Biochemist: Our nanobody covers a mostly helical surface on a bacterial target, the T6SS transcription factor RovC-like DNA binding domain-containing protein.

The target sequence is: MRVTISSLQDVPPQGAVVTEYDRRHMTQYMRLLDAAGEGASWQEAAQIILGLDAQKEPERVRLVHDAHLERARWLSSEGYRQLAAGRTG

The starting nanobody, numbered sequentially along its chain, is: EVQLVESGGGVVQPGGSLRLSCAASGFTFSKYSMYWYRQAAGIERELIAYINTGGNIIYVDSVKGRFTISRDNSENTMYLQMNSLRAEDTGLYYCARGTTIRALLLLGPDDLLHWGQGTLVTVSS

The predicted pose of the binder on its target:
């Protein structure tokens, strides 16, 4: 199996603005939101979407998965929508 | 057979508005996340908006505040309302269907979006 995920950090850059890291990983964020909505486990989502082996590094993989899902939820949340409406409007 | 058909493109002046539609068939529309992408000449397709089955919506910076994505599951149709259009918005606009996590498991991380044919938007004075 070939892993094609590049530049994946353990935790996305934090902040109230969309970063270049966020733009490069937008597809993965959206897929993480979809997986959560389908009831997939963090292990399944991390392996399938992020290319991480949850059996070898379960603590790190969970941290990476959860941090990226939290960022994805922020991107889709009222906070980002408020910034979009108020700052780019 | 999965089909996505975009419509509503055209030629408009800067500052104008267009409403794009994506009519879907061949699958259970309400079960899938949907995307709008666009492609300017000589550039890779770029994501512009996302809407999932739970109502989560994401816009990229360049269109937020100007574009509104929506869906009507009863009509199997996704929309993109585009206001305050700029020359940089010129391009071919595609809708795309996401895939389920189970399908990603079987196919791997490669290209898993199903695409429409595109509708052309030209913003020109």
């Amino acid at each position: 199996m070939r892993v094609t995920i590049s530049s994946l950090q353990d935790v996305p850059p934090q902040g109230a603005v969309v970063t270049e890291y966020d733009r490069r990983h937008m597809t993965q964020y959206m897929r993480l939101l979809d997986a959560a909505g389908e009831g997939a486990s963090w292990q399944e989502a991390a392996q399938i979407i992020l290319g991480l082996d949850a059996q070898k590094e379960p603590e790190r993989v969970r941290l990476v998965h959860d941090a990226h899902l939290e960022r994805a939820r922020w991107l889709s949340s009222e906070g980002y929508r408020q910034l979009a409406a108020g700052r780019t409007g | 057979e999965v089909q996505l058909v975009e419509s509503g493109g055209g030629v408009v002046q800067p500052g104008g508005s267009l409403r794009l539609s994506c009519a879907a068939s061949g699958f259970t529309f309400s079960k899938y996340s949907m995307y709008w992408y666009r492609q300017a000449a000589g550039i890779e397709r770029e994501l512009i908006a996302y809407i999932n089955t739970g109502g989560n919506i994401i816009y990229v910076d360049s269109v937020k505040g100007r574009f509104t994505i929506s869906r009507d599951n009863s009509e199997n149709t996704m929309y993109l309302q585009m206001n305050s259009l700029r020359a940089e918005d010129t391009g071919l606009y595609y809708c795309a269907r996401g895939t389920t996590i189970r399908a990603l498991l079987l196919l791997g991380p490669d290209d898993l979006l199903h695409w429409g044919q595109g509708t052309l938007v030209t913003v020109s004075s």

Where do they meet?

Structural biologist: The structures and binding outcomes here all come from computer prediction, not measurement. Binder Y50 and I58 in CDR2 sit around target M30, while S33 in CDR1 hydrogen-bonds to target D34. CDR3 covers target I48 and I49.

Biochemist: The first design is Y35W/P109I. In CDR1, Y35 rests on target M30, and in CDR3, P109 grazes target R31. What happens?

Structural biologist: Predicted affinity increases greatly, making this the parent sequence. The pose shifts, W35 spans target T27, M30 and R31, and I109 meets I49 and R31, with a backbone hydrogen bond to the latter. The larger side chains probably bury more surface.

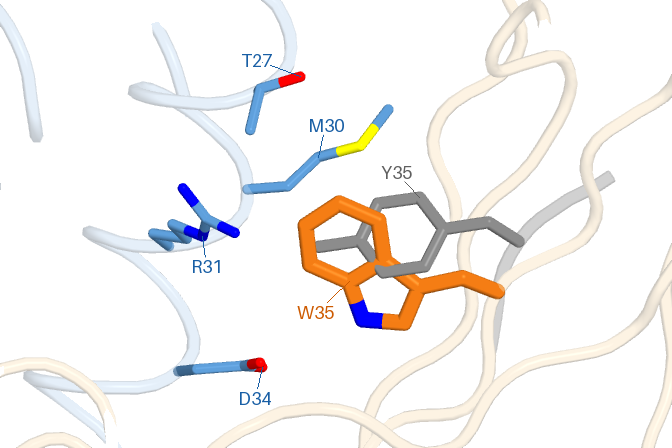
Y35W beside target T27, M30, R31 and D34, with the old side chain gray, the new one orange and target residues blue. Each close-up shows one of several predicted models, with close polar atoms joined by dashes; the discussion ignores those that don't recur across predictions.

Biochemist: What about Y50K/N56S/I58Q in CDR2? Y50 hydrogen-bonds to target D34 and the M30 backbone, N56 skims S76, and I58 nestles among M26, M30, L33, L75 and S76.

Structural biologist: The modelled interface deteriorates severely, and the nanobody cannot be placed reliably. Polar replacements likely suit this largely hydrophobic patch poorly.

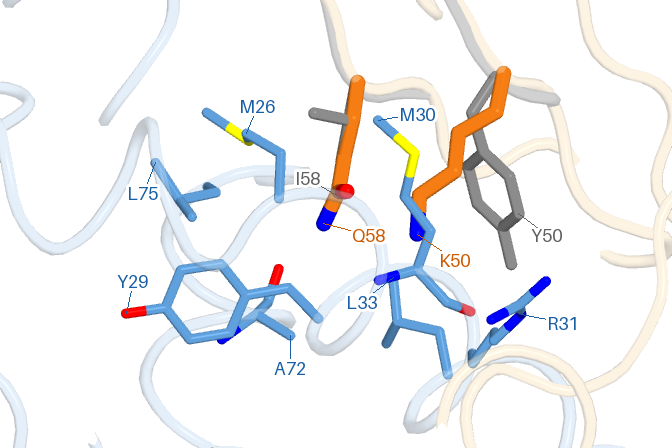
I58Q and Y50K, laid onto the parent's pose, near target M26, M30, L33 and L75.

Biochemist: And G54Q/N56Q/T99V? In CDR2, G54 has no stable partner and N56 brushes target S76, while T99 in CDR3 grazes E38.

Structural biologist: Predicted affinity increases, and these changes join the parent sequence. Q54 lightly touches target G37, Q56 skims L33, R73 and S76, and V99 still grazes E38. Binder L104 gains packing on target I48, while I109 loosens from R31. Such light contacts leave the cause unclear.

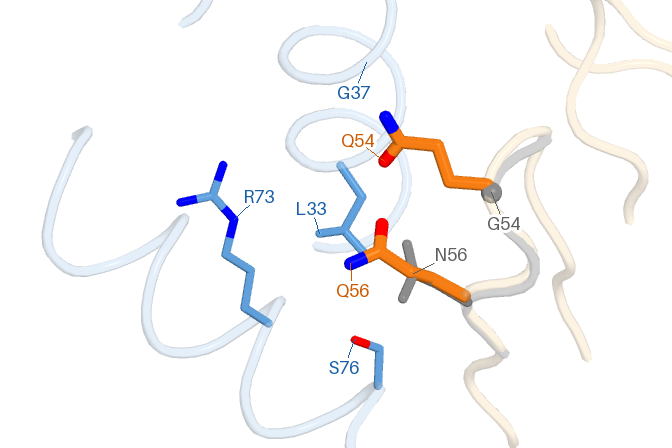
N56Q and G54Q with target L33, G37, R73 and S76.

Biochemist: How does Y50E/I101F/L105F fare? Y50 bonds to target M30 and D34. In CDR3, I101 contacts target E38, A40, I48 and I49, and L105 touches I48.

Structural biologist: Predicted affinity decreases sharply, with no dependable pose. Glutamate may repel target D34, and the phenylalanines may crowd the I48 patch.

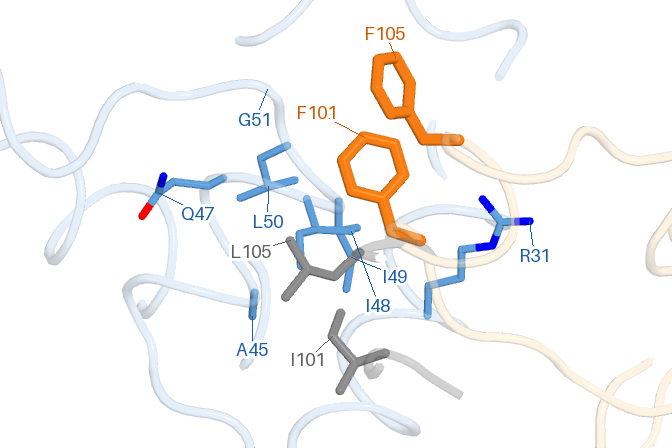
I101F and L105F, superimposed on the parent's pose, near target R31, A45, I48 and I49.

Biochemist: Take Y50V/Y59W/T100H. Y50 lies over target M30, L33 and D34, Y59 in CDR2 skims M26, and T100 in CDR3 leans on E38.

Structural biologist: The modelled interface deteriorates greatly. W59 reaches target R81 and H100 keeps E38, but V50 retains only M30 packing, and framework L47 leaves target M26 and M30. Losing tyrosine's ring and hydrogen bonds plausibly contributes.

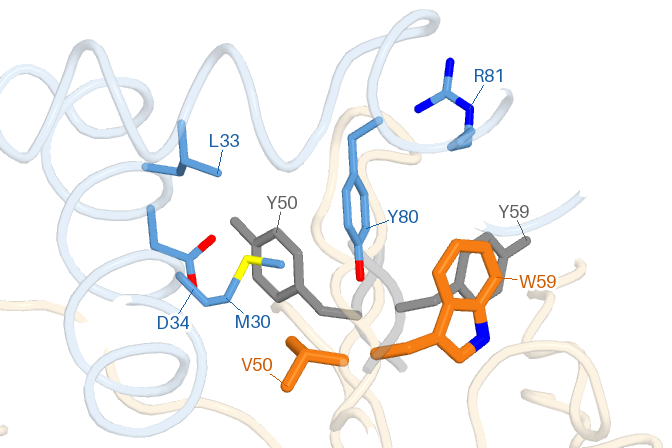
Y50V and Y59W with target M30, L33, D34, Y80 and R81.

Biochemist: What of I57K/R102Y? I57 in CDR2 brushes target L75 and S76, and R102 in CDR3 brushes E38.

Structural biologist: Predicted affinity is essentially unchanged, so the parent sequence stays. Both replacements keep the same faint contacts, suggesting peripheral positions.

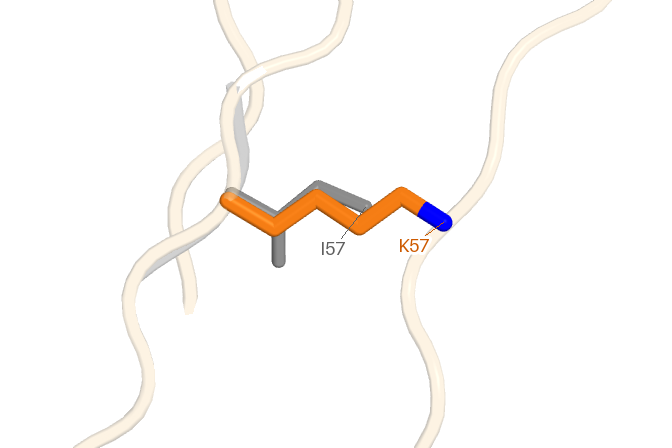
I57K, with no target residue near enough to draw.

Biochemist: Within CDR3, consider R102F/L104T/I109E. R102 grazes target E38, L104 lies against R31 and I48, and I109 skims R31.

Structural biologist: Here predicted affinity decreases. F102 still grazes target E38, T104 keeps only I48, and E109 finds no lasting partner, despite R31's opposite charge. Reduced hydrophobic coverage may be responsible.

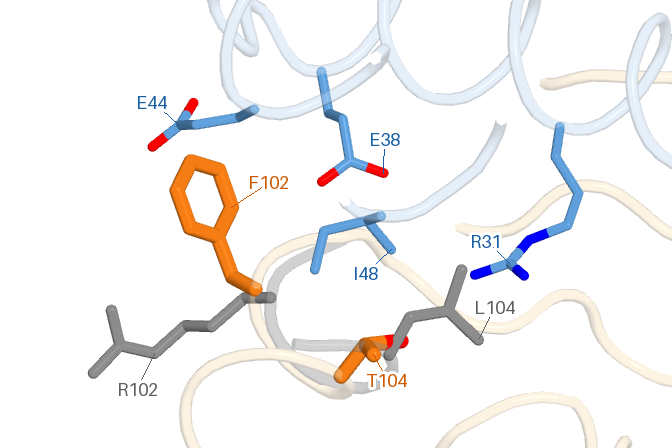
L104T and R102F with target R31, E38, E44 and I48.

Biochemist: And I58M/L105I? I58 fills the patch between target M26, L33 and L75, and L105 touches I48.

Structural biologist: The modelled interface deteriorates. I105 keeps target I48, while M58 gains Y29 and A72 but loses M26, as does binder L47. Flexible methionine may fit less snugly than branched isoleucine.

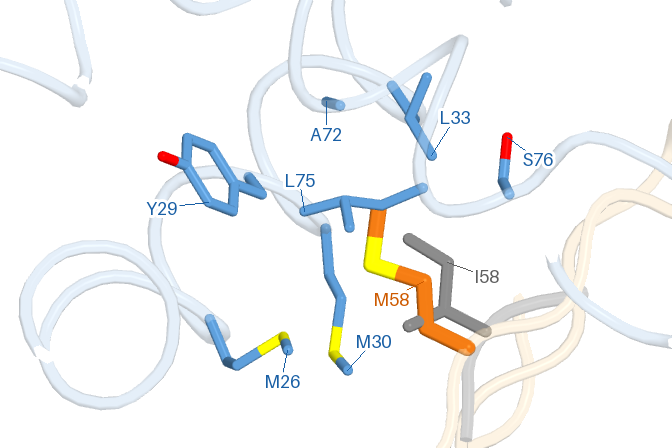
I58M among target M26, Y29, M30, L33, A72, L75 and S76.

Biochemist: What about S33T/I57V/D110N? S33 hydrogen-bonds to target D34, I57 skims L75 and S76, and D110 in CDR3 has a backbone hydrogen bond with R31.

Structural biologist: There is a large decrease in predicted affinity, and no trustworthy pose emerges. Threonine's extra methyl or the lost charge near target R31 might matter, but there are no contacts to judge by.

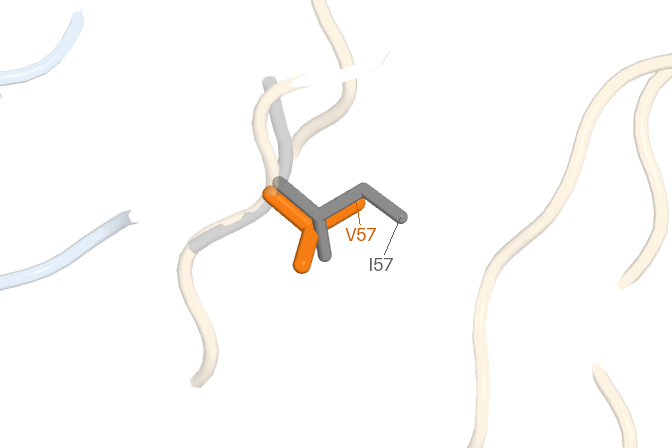
I57V, with no target residue within drawing range.

Biochemist: Then Y50W/I57N? Y50 bonds to target D34 and the M30 backbone, and I57 lightly touches L75 and S76.

Structural biologist: Predicted affinity decreases. W50 preserves the packing and the bond to target D34, but not the backbone bond. N57 adds faint contacts with target G79 and Y80, and binder I58 loses L33. Tryptophan probably cannot reproduce tyrosine's bonding geometry.

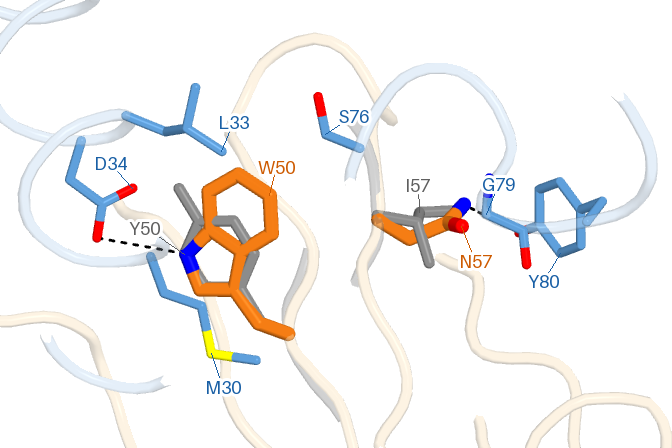
Y50W and I57N with target M30, L33, D34, S76, G79 and Y80.

Biochemist: How about Y50N/D110P? Y50 covers target M30, L33 and D34, and D110 has its backbone bond with R31.

Structural biologist: The modelled interface deteriorates markedly. The nanobody shifts, N50 touches only target M30, and P110 has no stable contact. Asparagine is probably too short, and proline, lacking a backbone NH, may also distort CDR3.

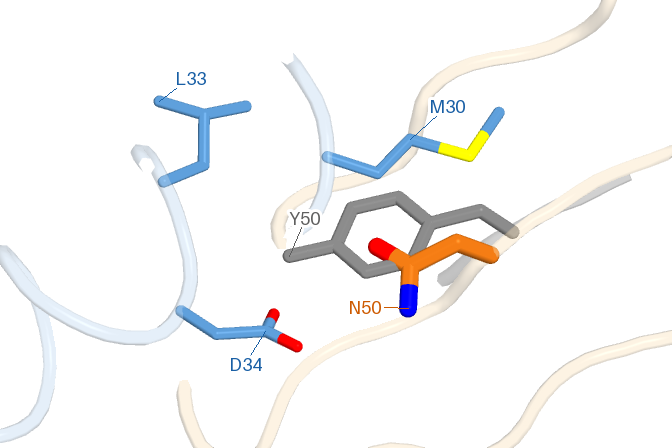
Y50N beside target M30, L33 and D34.

Biochemist: And S33K/Y59F/R102S? S33 bonds to target D34, while Y59 and R102 just reach M26 and E38, respectively.

Structural biologist: Predicted affinity decreases steeply, leaving the binding pose unresolved. Lysine could in principle pair with target D34, but may be too long for serine's place.

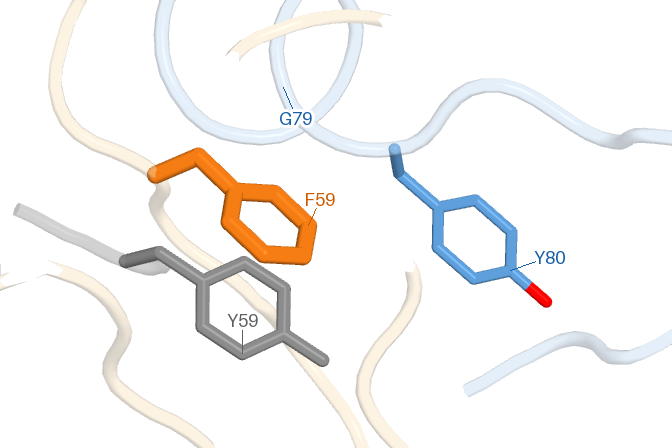
Y59F near target G79 and Y80.

Biochemist: Consider S33R/L104I/D111Q. S33 bonds to target D34, L104 contacts R31 and I48, and D111 in CDR3 grazes R31.

Structural biologist: The modelled interface deteriorates badly. R33 forms a salt bridge with target D34 but approaches the like-charged R31. The pose shifts, I104 loses target I48, and binder W35 loses T27 and M30. Bulk and repulsion may outweigh the salt bridge.

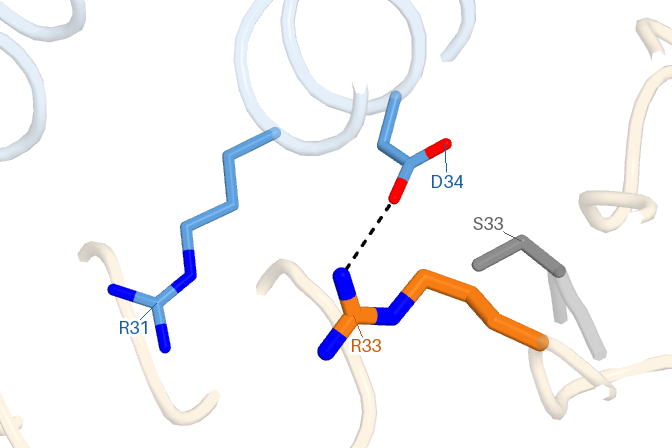
S33R with target R31 and D34.

Biochemist: What does Y50H/Q56M do? Y50 bonds to target M30 and D34, and Q56 skims L33, R73 and S76.

Structural biologist: Predicted affinity decreases greatly. M56 settles against those same neighbours, and H50 keeps the packing and the bond to target D34. The M30 backbone bond is missing again, a plausible cause, though the contacts hardly explain so large a drop.

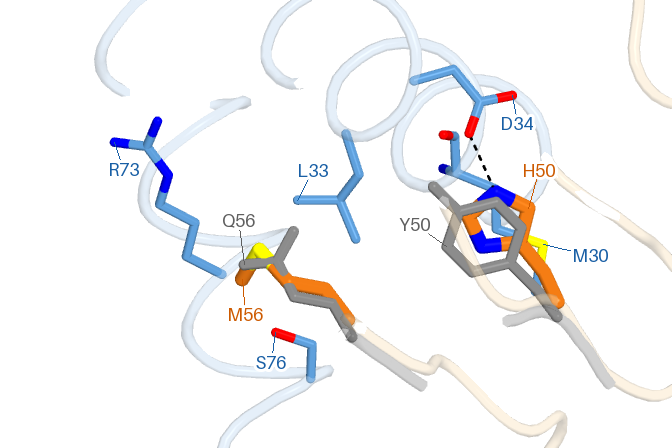
Y50H and Q56M with target M30, L33, D34, R73 and S76.

Biochemist: And W35Y/V99T/R102K? W35 spans target T27, M30 and R31, while V99 and R102 brush E38.

Structural biologist: The modelled interface deteriorates. Y35 reaches only target M30, T99 has no steady partner, and K102 brushes E38. Binder I101 also loses target A40 and I48. This fits a benefit from tryptophan's broad ring, without isolating it.

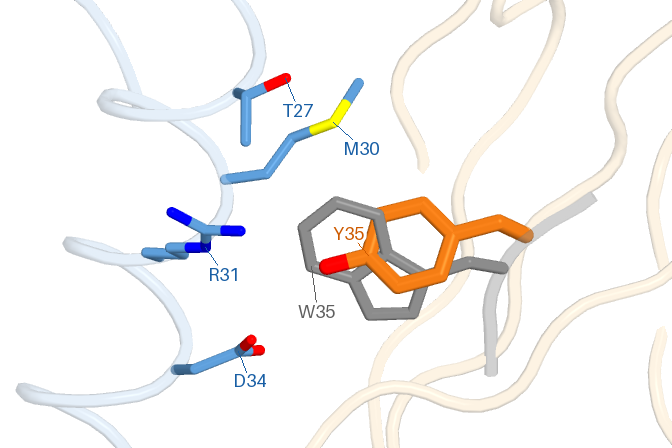
W35Y beside target T27, M30, R31 and D34.

Biochemist: What about W35M/Q56Y/I58M? W35 covers target T27, M30 and R31, Q56 grazes L33, R73 and S76, and I58 sits between M26, M30 and L75.

Structural biologist: A sharp decrease in predicted affinity follows. Y56 packs more closely, but M35 keeps only target M30, and M58 loses M30 and L75 while gaining Y29. Added contact at the rim apparently cannot offset poorer central packing.

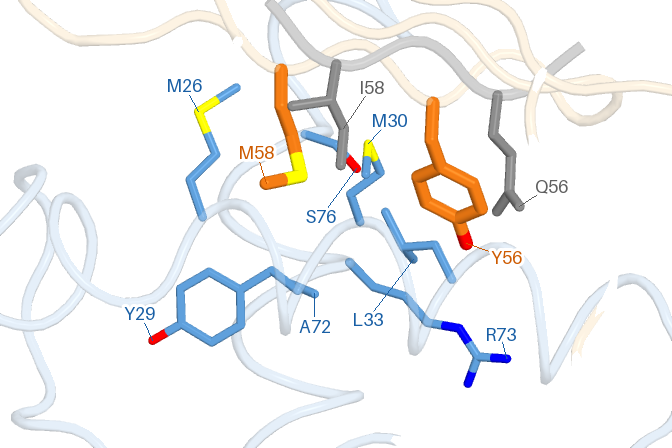
I58M and Q56Y near target M26, Y29, L33, R73 and S76.

Biochemist: How does I58Y/R102A fare? I58 contacts target M26, M30, L33, L75 and S76, and R102 skims E38.

Structural biologist: The modelled interface deteriorates severely. Y58 retains only target M26 and M30, and in the shifted pose binder Y50 loses its bond to the M30 backbone, although contacts appear elsewhere. The new ring is probably too bulky.

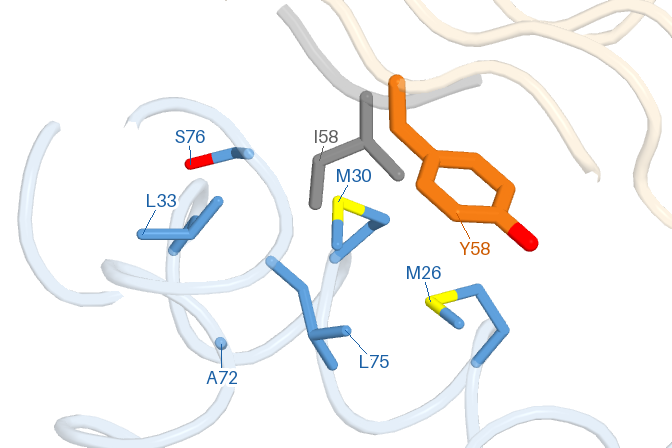
I58Y among target M26, M30, L33, A72, L75 and S76.

Biochemist: Then R102G/L105Y? R102 grazes target E38, and L105 rests on I48.

Structural biologist: Predicted affinity holds about level, and the parent sequence is kept. G102 makes no lasting contact, Y105 still rests on target I48, and binder I109 regains R31 packing. Position 105 seems to have room for a ring.

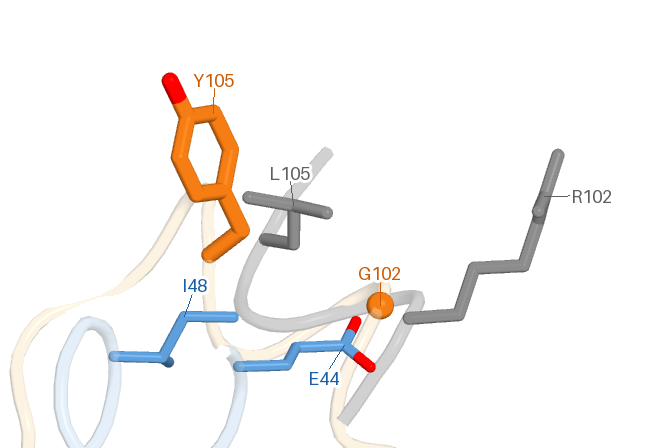
L105Y and R102G with target E44 and I48.

Biochemist: And Y50V/I58P/V99A? Y50 and I58 share target M30 and L33, with Y50 also bonding to D34, and V99 brushes E38.

Structural biologist: Predicted affinity decreases drastically. The pose shifts, V50 and P58 touch only target M30, and A99 still brushes E38. Binder Y59 moves onto target M26 and M30, but the smaller side chains likely leave this patch underfilled.

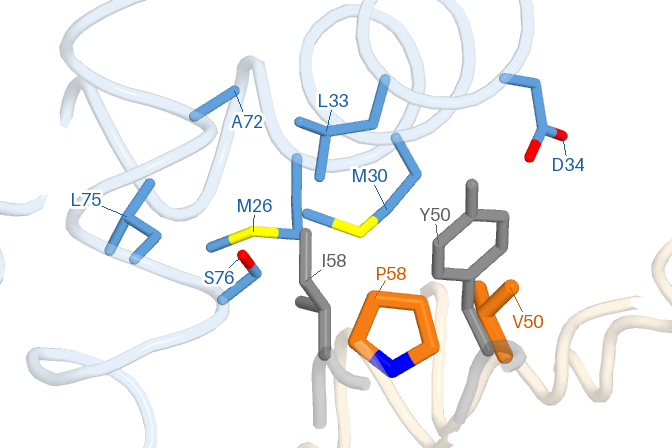
I58P and Y50V near target M26, M30, L33, D34 and L75.

Biochemist: Which design comes out best overall?

Structural biologist: The one carrying Y35W/G54Q/N56Q/T99V/P109I. Its predicted affinity increases greatly over the start, with moderate confidence in the modelled interface.

Its sequence is: EVQLVESGGGVVQPGGSLRLSCAASGFTFSKYSMWWYRQAAGIERELIAYINTQGQIIYVDSVKGRFTISRDNSENTMYLQMNSLRAEDTGLYYCARGVTIRALLLLGIDDLLHWGQGTLVTVSS

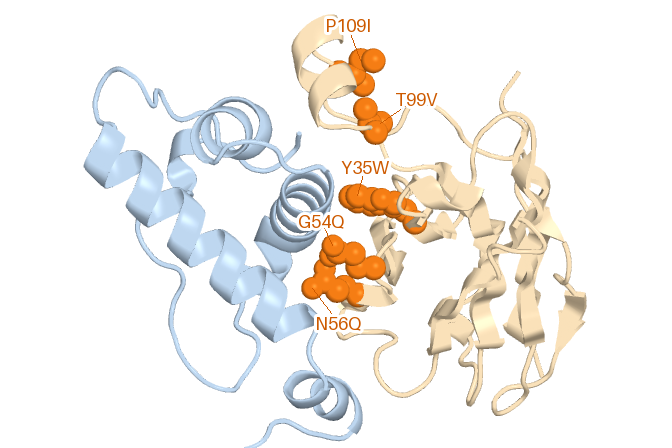
The final complex, with the target pale blue, the binder pale orange and side chains that differ from the start as orange spheres.

Biochemist: So what does this target want from a binder?

Structural biologist: The predictions favor close packing around target M30: a broad tryptophan at binder position 35, a branched isoleucine at 58, and a tyrosine at 50 that bonds to both target D34 and the M30 backbone. They also favor a small serine at 33 to partner D34, and hydrophobic side chains at 101, 104 and 105 over target I48. In support, binder D110 has a backbone bond with target R31, and the framework puts L47 on target M26 and M30, D61 in a salt bridge with R23, and K64 against Y80.

Binder positions 57, 102 and 105 appear to tolerate some variation. Because changes came in groups, individual roles remain inferences, but the predictions argue against replacing Y50 or I58, shrinking W35, or enlarging S33.